The target was the protein takeout, from Neoptera.

Target sequence: MIGNYSIQGRIMMLPIAGKGICSGNYSDIDAVAVMQGEKIQKNGMTYFNVKDFLVDFSIGHATIHLTNLFDGDQQLGDSMNEFLNDNWKSLAEEIKPVLEKTIGDMFKKFSNKIYHKYPLNELLPP

Starting minibinder sequence: GKYVSFTEYFPFKDKDGKKYVRRIRITIFVFEESPDRITIIIIISITDGPLTEETEKLPNTTTITSSSDGKKSRHKKYYRNLSELIYELLN

Folding the sequences together gives this model.
């Protein structure tokens, strides 16, 4: 996994600041998602509209690397990255609610894009 | 109730070039709580292991326990696309 990041604040009671590239790996993930919705009528056909997409996940192991921490201070940046990886469980628990919300909203939009395009009986098991 | 289960295998490499396979299994239960409301429970299990000769032979699988007719291809496409999205998100 790789992406852009921008952070300024605190994580696990430590100050953190940086803007750059976030990379990392995740393994052994279990998740339960609950998708709740309602039937809607459109042109005489029944479609599904997702109202809520609620996610609860756990991660067995994770690694992370953030570039350009602390305005490119290599010693502080390397120390912060080492700390985050040494404490990845605590990091994951701290960011879990935000990630679950973000993933839920993304999958809700993805699901509705498809469910609004095809009638309900073509997309769900009976 | 009834459920649908999909399993997909994705090879990948770590930063050192070591080879792995990622198994993504998605199990879906559909419940009609009322004539107008549907709840769908999605159970996702993502497990990584080393890529071996045995794991290279593992087939992708789809299990459907319903009496569905010829419309299952679209619901299979939706859930396959979901598994690919999860894979892209994690890699």
């Amino acid at each position: 996994m790789i992406g852009n990041y921008s952070i300024q604040g605190r994580i696990m009671m430590l100050p953190i600041a940086g803007k750059g590239i976030c990379s990392g790996n995740y393994s052994d993930i279990d998740a339960v998602a609950v998708m709740q919705g309602e039937k809607i009528q459109k042109n005489g056909m029944t479609y599904f509209n997702v109202k809520d997409f609620l996610v609860d996940f756990s991660i067995g192991h994770a690694t992370i690397h953030l570039t350009n921490l602390f305005d490119g201070d290599q010693q502080l940046g390397d120390s912060m990255n080492e700390f985050l990886n040494d404490n990845w469980k605590s990091l994951a628990e701290e960011i879990k609610p935000v990630l679950e919300k973000t993933i839920g909203d993304m999958f809700k939009k993805f699901s509705n894009k498809i469910y609004h395009k095809y009638p309900l009986n073509e997309l769900l098991p009976p | 109730g009834k459920y649908v289960s999909f399993t997909e295998y994705f090879p990948f490499k770590d930063k050192d070039g070591k080879k792995y396979v990622r198994r993504i299994r998605i199990t879906i239960f559909v419940f009609e709580e009322s004539p107008d409301r549907i709840t769908i429970i999605i159970i996702i299990s993502i497990t990584d292991g080393p890529l071996t000769e045995e794991t290279e032979k593992l087939p992708n699988t789809t299990t459907i326990t319903s009496s569905s007719d010829g419309k299952k291809s679209r619901h299979k496409k939706y859930y396959r696309n979901l598994s690919e999205l999860i894979y892209e998100l994690l890699n």

All structures and binding outcomes described here came from computation, and none from experiment.

The first mutant, E32H/L90Y, altered both a strand and a helix of the binder. Glu32, in the second strand, had formed a salt bridge with target Lys39, while Leu90, in the second helix, had rested against target Ile29. The mutant ranked lower than the starting design, which remained the parent sequence. No reliable binding arrangement was predicted. Losing the charge pair or enlarging a packed side chain could have been responsible, but the effects were inseparable.

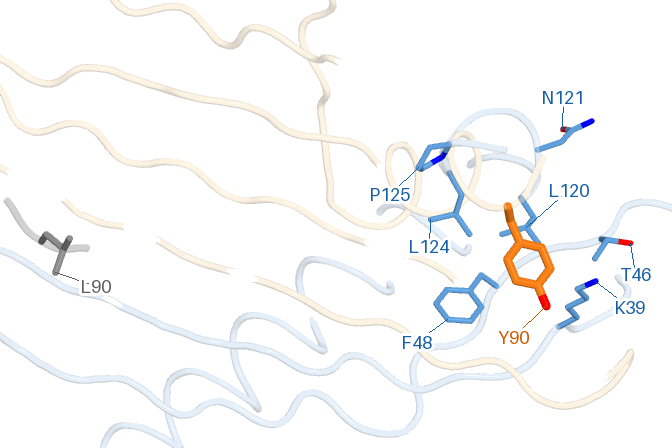
L90Y is superimposed on the earlier pose near target Lys39, Phe48, Leu120 and Leu124, with the old side chain gray, the new one orange and target residues blue. Throughout, dashed lines are the polar contacts of just the one model drawn; the text goes by what most predictions agree on, which may be fewer bonds.

K71D reversed the charge of a binder residue in the second helix that had only grazed target Asn121. The score was essentially unchanged, and the parent sequence was retained. Asp71 made no persistent contact. Elsewhere, binder Lys2 and Leu90 gained hydrogen bonds to target Pro126 and Tyr26, while binder Leu89 left target Ile103. Position 71 was probably too peripheral for its charge to matter.

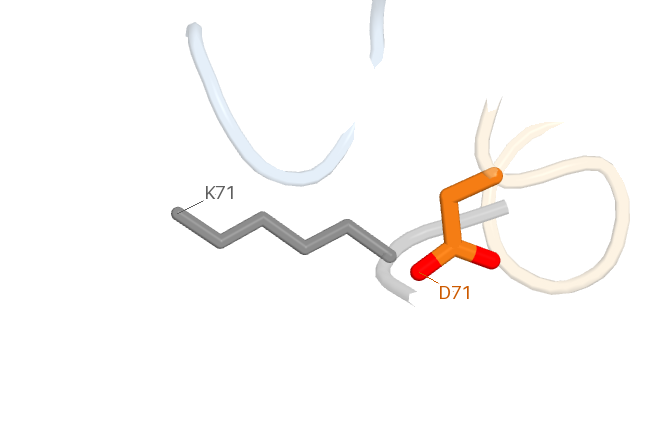
K71D is shown with no target residue close enough to be drawn.

In D36S/Y79Q, the binder's loop residue Asp36 had shared a backbone hydrogen bond with target Lys39, and its helical Tyr79 had lain at the fringe of target Tyr115 and Leu123 to Pro125. This mutant was inferior by the score and was discarded. Its placement on the target was uncertain. Serine can make the same backbone bond, so a change in loop shape or the loss of the aromatic ring seemed a likelier cause.

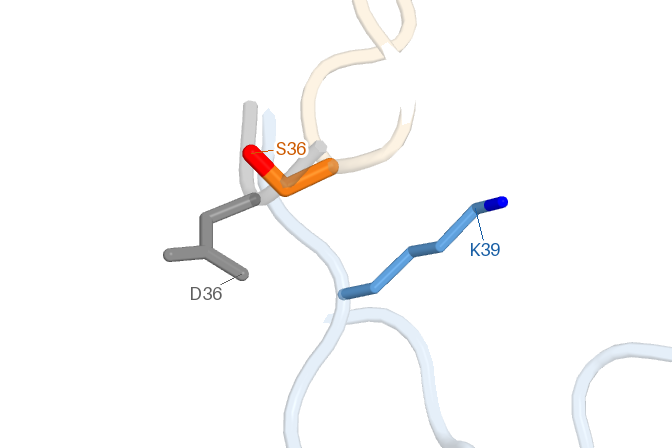
D36S is shown beside target Lys39.

V30A/I86F shrank one hydrophobic side chain of the binder and enlarged another. Val30, in the second strand, had packed against target Leu124, and Ile86, in the second helix, against target Phe107. The pair ranked lower and was not kept. The complex could not be modelled with confidence; alanine may have left a gap, or phenylalanine may have crowded its neighbors.

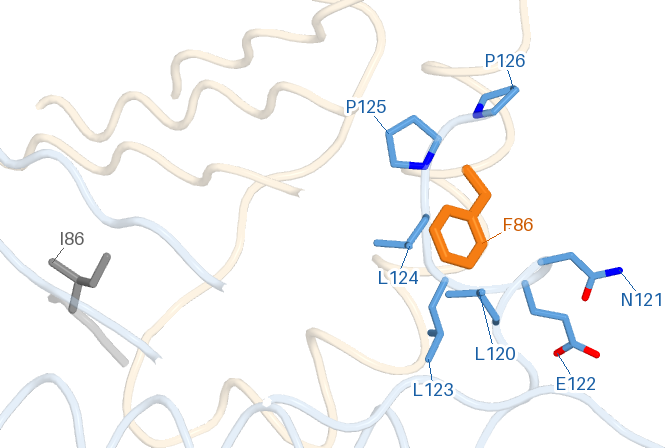
I86F is superimposed on the earlier pose, with target residues Leu120 to Pro126.

D36A/L82K combined another replacement of binder Asp36, the backbone partner of target Lys39, with one of helical Leu82, which had contacted target Phe110. By the score, the parent sequence remained superior. The mutant yielded no dependable pose. Burying a charged lysine against an aromatic surface would plausibly be costly, although the loop replacement may also have contributed.

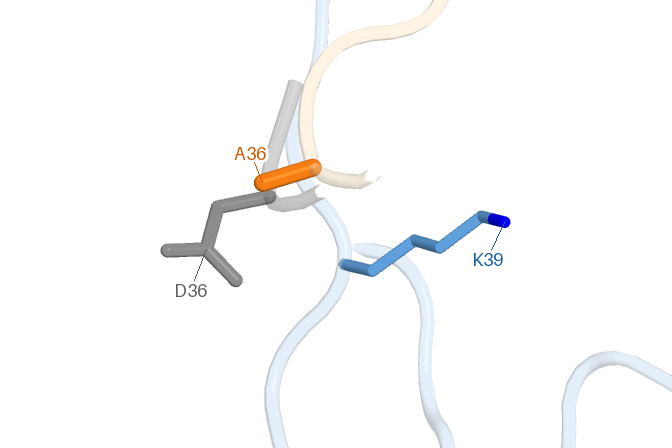
D36A is shown next to target Lys39.

R74K/H75L changed adjacent residues in the binder's second helix. Arg74 had packed against target Tyr118 and Glu122, forming a salt bridge with the latter, and His75 had lain against target Leu123, Leu124 and Pro125. The mutant ranked higher and became the parent sequence. Lys74 preserved the packing without the salt bridge, while Leu75 kept the histidine's partners and added a backbone hydrogen bond to Glu122. Binder Lys72 also bonded to the backbone of target Asn121 and Leu124, and binder Asn81 met target Phe110. Leucine may have suited the nonpolar end of the target chain better than histidine, but neither replacement was tested alone.

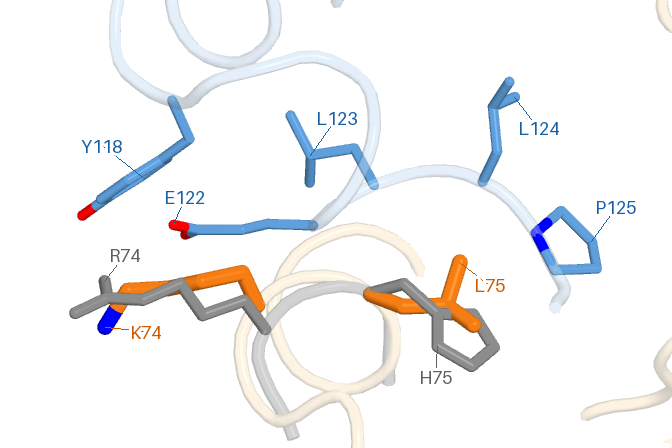
R74K/H75L is shown with target Tyr118 and Glu122 to Pro125.

K74L then removed the charge from the binder lysine lying against target Tyr118 and Glu122. The result ranked far lower, so lysine stayed. Leu74 touched Glu122 but no longer Tyr118. Although binder Ile38 gained contact with target Leu120, binder Val4 and Val30 separated from target Pro125, and binder Lys72 lost its bond to target Asn121. A long, positive side chain, whether arginine or lysine, apparently suited this acidic neighborhood better than leucine.

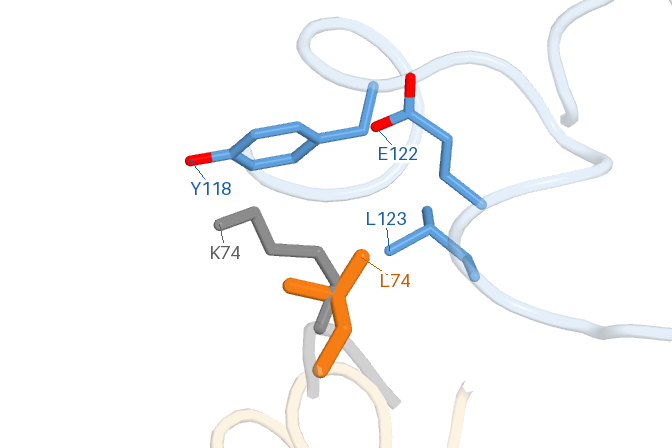
K74L is shown with target Tyr118, Glu122 and Leu123.

N81G removed the side chain of a residue in the binder's second helix that had leaned on target Phe110. This mutant was superior by the score and was carried forward. Gly81 scarcely reached the ring, and a backbone hydrogen bond between binder Asn91 and target Met1 disappeared. The contacts did not explain the gain, particularly as glycine usually destabilizes helices, though relief from a polar amide beside a hydrophobic ring was one possibility.

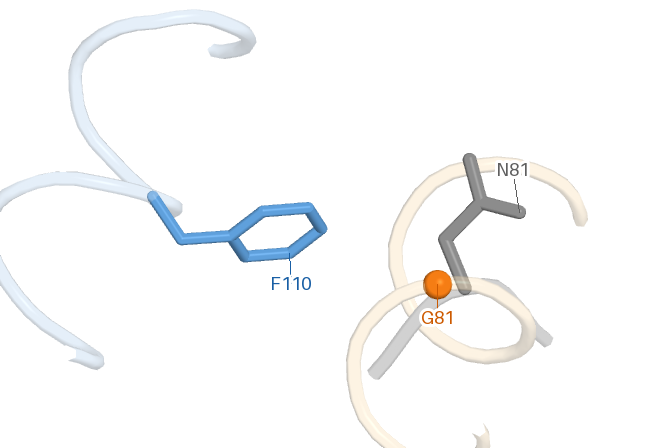
N81G is shown beside target Phe110.

R37S shortened a residue in the binder's third strand that had made only glancing contact with target Gly37 and Glu38. It ranked below the parent sequence and was dropped. Ser37 brushed Gly37 alone, and binder Lys74 came away from target Leu123. Arginine may have offered a loose electrostatic attraction to Glu38, even without a salt bridge.

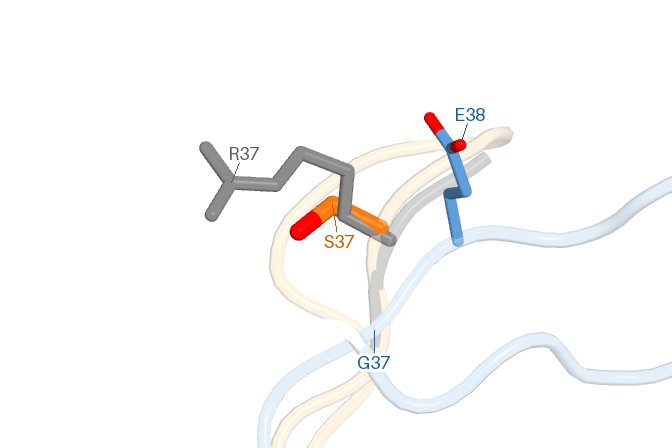
R37S is shown with target Gly37 and Glu38.

R22E reversed a charge in the binder's second strand, where Arg22 now only skimmed target Tyr26. The mutant was greatly inferior by the score and was rejected. Glu22 had no lasting contact, and the binder shifted: its Pro35, Asp36 and Ile38 made new contacts with target Lys39, Lys51 and Glu38, while its Val4, Ile28 and Val30 lost packing around target Leu124 and Pro125. The faint original contact hardly explained this, but repulsion from target Asp28 or a disturbed binder fold may have contributed.

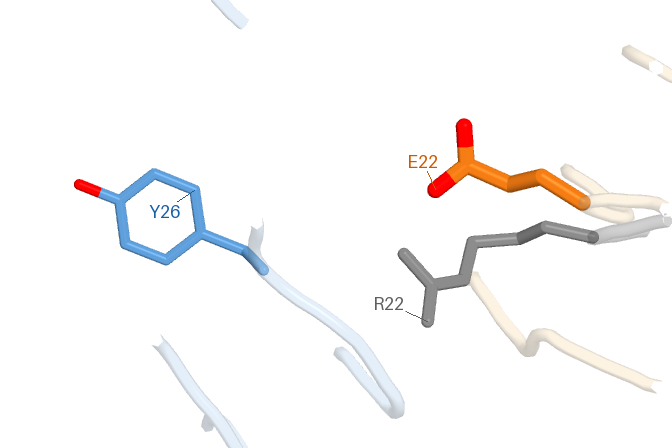
R22E is shown with target Tyr26, the old binder superimposed on the new pose.

K15A trimmed a binder loop residue that had no regular partner on the target. The two sequences ranked about equally, and the parent sequence was kept. Ala15 likewise stayed clear of the target, consistent with a position outside the interface.

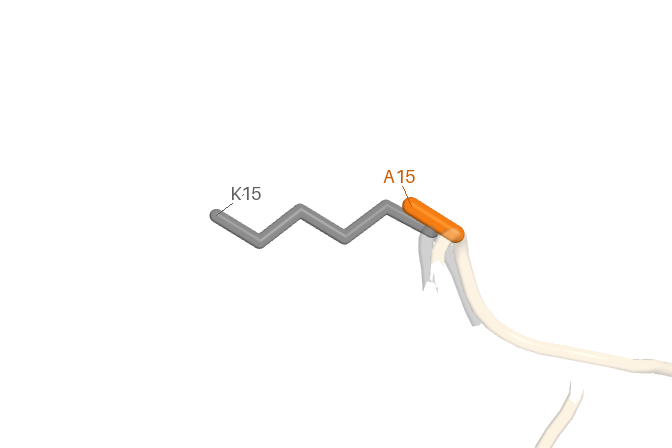
K15A is shown with no target residue within drawing range.

D36N exchanged acid for amide at the binder loop residue whose backbone bonded to target Lys39. The ranking hardly moved, and the replacement was not adopted. Asn36 preserved the bond, suggesting that the negative charge was dispensable when the shape was conserved. Whether serine or alanine alone would have been tolerated remained unknown.

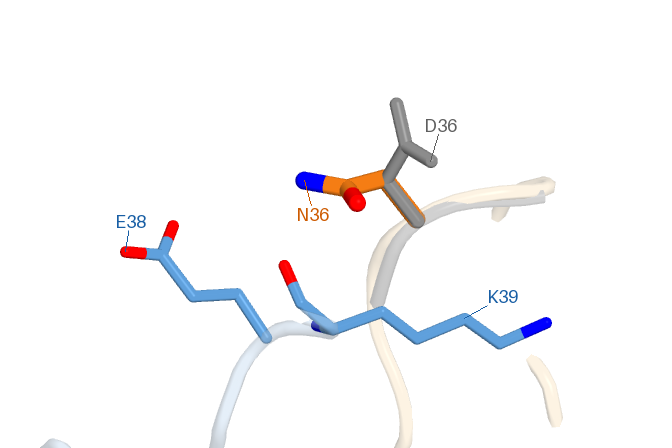
D36N is shown with target Glu38 and Lys39.

I44V removed a methyl group in the binder's third strand, where Ile44 had both packed against target Ala31 and paired with its backbone. The mutant ranked much lower and was set aside. Val44 kept the hydrogen bond but lost the packing. Binder Ile28 and Ile42 also left target Pro125 and Met35, respectively, although binder Ile40 reached target Phe48. Opposite a residue as small as alanine, the extra reach of isoleucine was probably needed to fill the space.

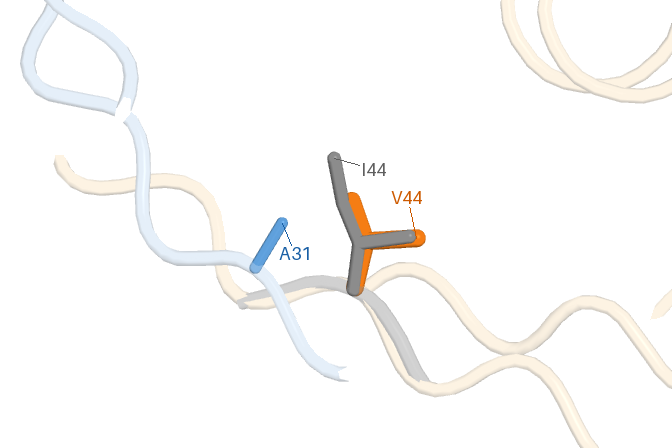
I44V is shown opposite target Ala31.

L89F introduced a ring into the binder's second helix, where Leu89 had nestled against target Ile103, Met106 and Phe107. The score placed it far below the parent sequence, which was retained. Phe89 still met Ile103 and Met106 but not Phe107, and binder Ile28, Ile42 and Lys72 lost contacts elsewhere. The rigid ring probably fitted poorly against the target helix and disturbed the wider packing.

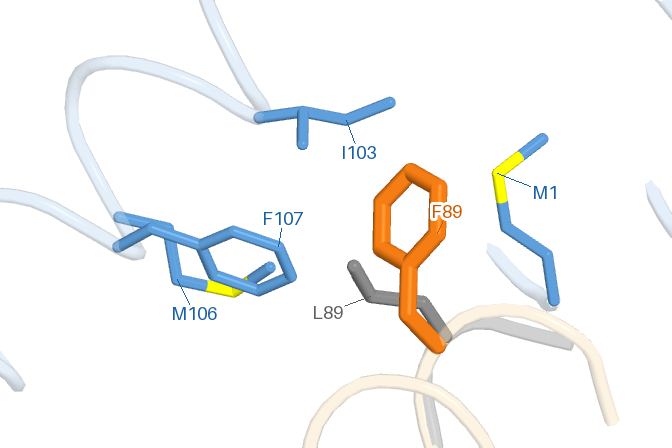
L89F is shown with target Met1, Ile103, Met106 and Phe107.

R22A/I38V shortened binder Arg22, at the edge of target Tyr26, and binder Ile38, a third-strand residue that had paired with the backbone of target Gly37 and packed against target Lys39 and Phe48. This combination was far inferior by the score and was abandoned. No credible pose emerged. Both replacements tried at position 22 had removed the arginine, hinting at its importance, but reduced packing by valine could equally have been the cause here.

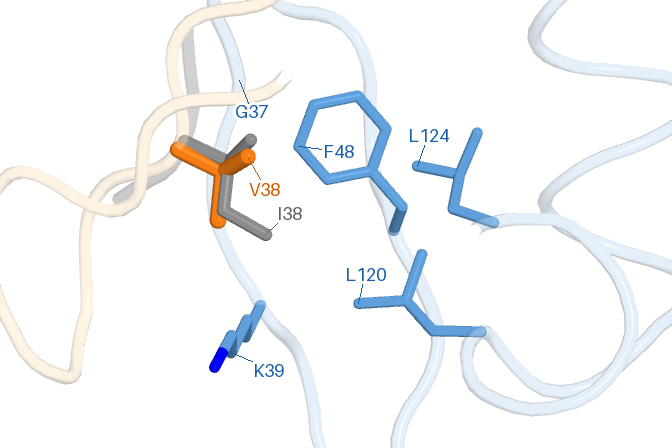
I38V is shown with target Gly37, Lys39, Phe48, Leu120 and Leu124.

L75I/L90Y replaced leucines in the binder's second helix. Leu75 had bonded to the backbone of target Glu122 and covered target Leu123 to Pro125, while Leu90 had contacted target Tyr26 and Ile29. The mutant ranked far lower, leaving the parent sequence in place. Ile75 lost both the bond and Pro125, and binder Ile42, Lys72 and Lys74 also lost contacts. Tyr90 kept its packing and added a hydrogen bond to the Tyr26 backbone. This pattern suggested that isoleucine, branched close to the backbone, fitted poorly, although tyrosine had also appeared in an earlier inferior mutant and could not be excluded.

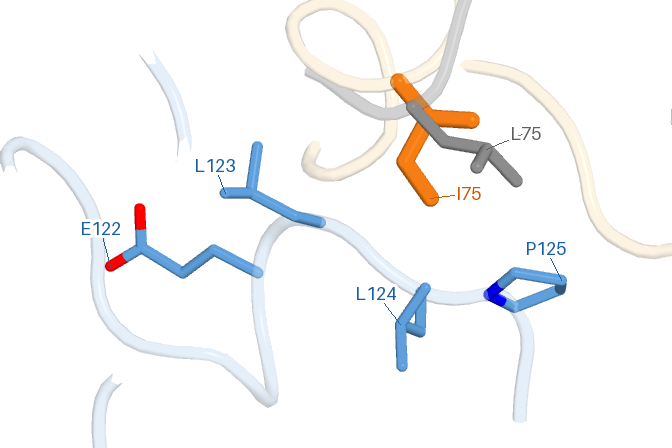
L75I is shown with target Glu122 to Pro125.

R37P/S45A altered the binder's third strand at Arg37, loosely associated with target Gly37 and Glu38, and at Ser45, hydrogen-bonded to target Asp30. It was inferior by the score and was not pursued. Pro37 only brushed Gly37, and Ala45 only Ile29 and Asp30. Binder Pro35 and Asp36 lost their bonds to target Lys39, while binder Lys77 bonded to target Tyr118 but approached the like-charged target Lys117. Proline may have distorted the adjoining loop; loss of the arginine, as in R37S, or of the serine hydroxyl may also have mattered.

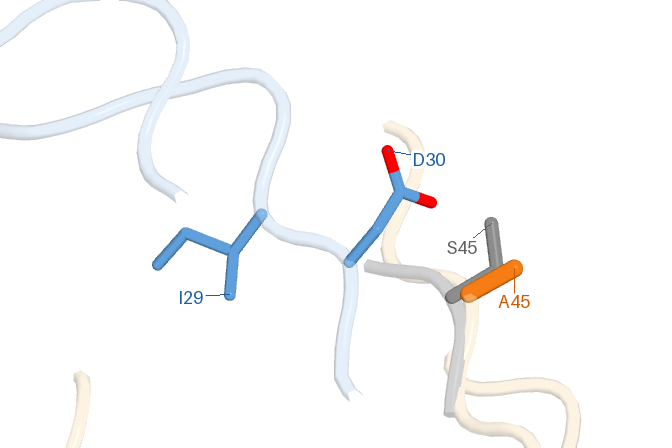
S45A is shown with target Ile29 and Asp30.

T47R placed a long, basic side chain in the binder's third strand, where Thr47 had made no consistent contact with the target. The mutant ranked higher and was adopted as the parent sequence. Arg47 packed against target Asp28, formed salt bridges with it and with target Asp30, and hydrogen-bonded to the backbone of target Ile29. Its reach into this acidic patch apparently outweighed the loss of the bond between binder Ser45 and Asp30.

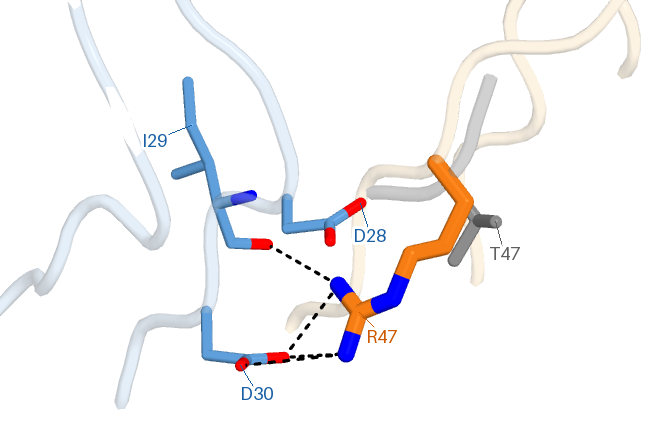
T47R is shown with target Asp28, Ile29 and Asp30.

I43N made a third-strand residue of the binder polar; Ile43 had been only marginally in contact with target Ala31. The mutant was comparable by the score, and the parent sequence stood. Asn43 lightly touched target Ala31 and Val32, suggesting that this side chain, unlike its neighbor Ile44, contributed little packing.

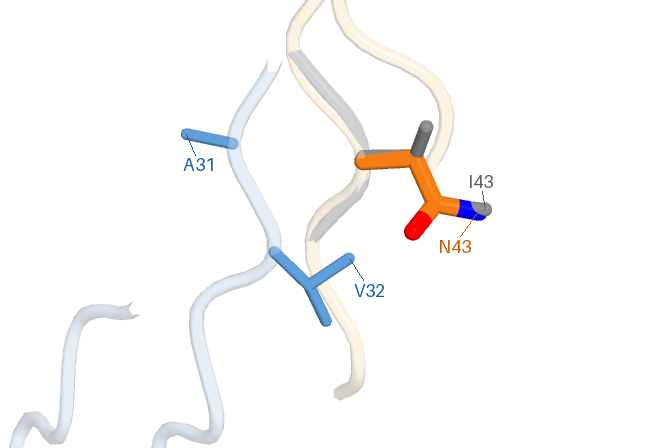
I43N is shown with target Ala31 and Val32.

The best design overall carried T47R/R74K/H75L/N81G. It ranked far higher than the starting design, and its interface was predicted with confidence.

Final sequence: GKYVSFTEYFPFKDKDGKKYVRRIRITIFVFEESPDRITIIIIISIRDGPLTEETEKLPNTTTITSSSDGKKSKLKKYYRGLSELIYELLN

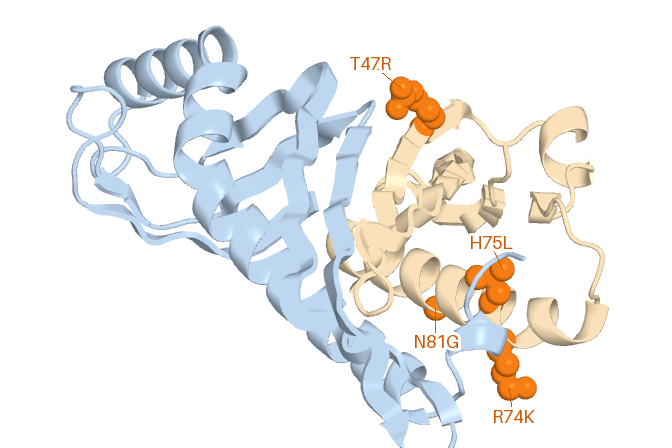
The final complex is shown with the target pale blue, the binder pale orange and side chains differing from the start as orange spheres.

Taken together, the predictions favored a binder that paired a strand with the target's edge and laid a hydrophobic helix alongside it. Binder isoleucines 38, 40, 42, 44 and 46 made backbone hydrogen bonds along target Ile29 to Gly37 while supplying nonpolar packing. On the helix, Tyr78, Leu82, Leu85, Ile86 and Leu89 covered the target surface from Ile103 to Tyr115, with Tyr78 also bonding to target Ser111. Binder Leu75, supported by Val4, Ile28 and Val30, held the target's end around Leu123 to Pro125.

At the margins, the predictions favored complementary charge: binder Arg47 beside target Asp28 and Asp30, a long basic residue at binder position 74 near target Glu122, and binder Glu32 opposite target Lys39. They also favored keeping binder Arg22 and Arg37 despite their faint contacts, and glycine over asparagine at position 81. Binder positions 15, 36, 43 and 71 tolerated the single replacements tried. The clearest changes to avoid for predicted binding were shortening Ile44, enlarging Leu89 to phenylalanine, putting leucine at position 74 and reversing the charge of Arg22.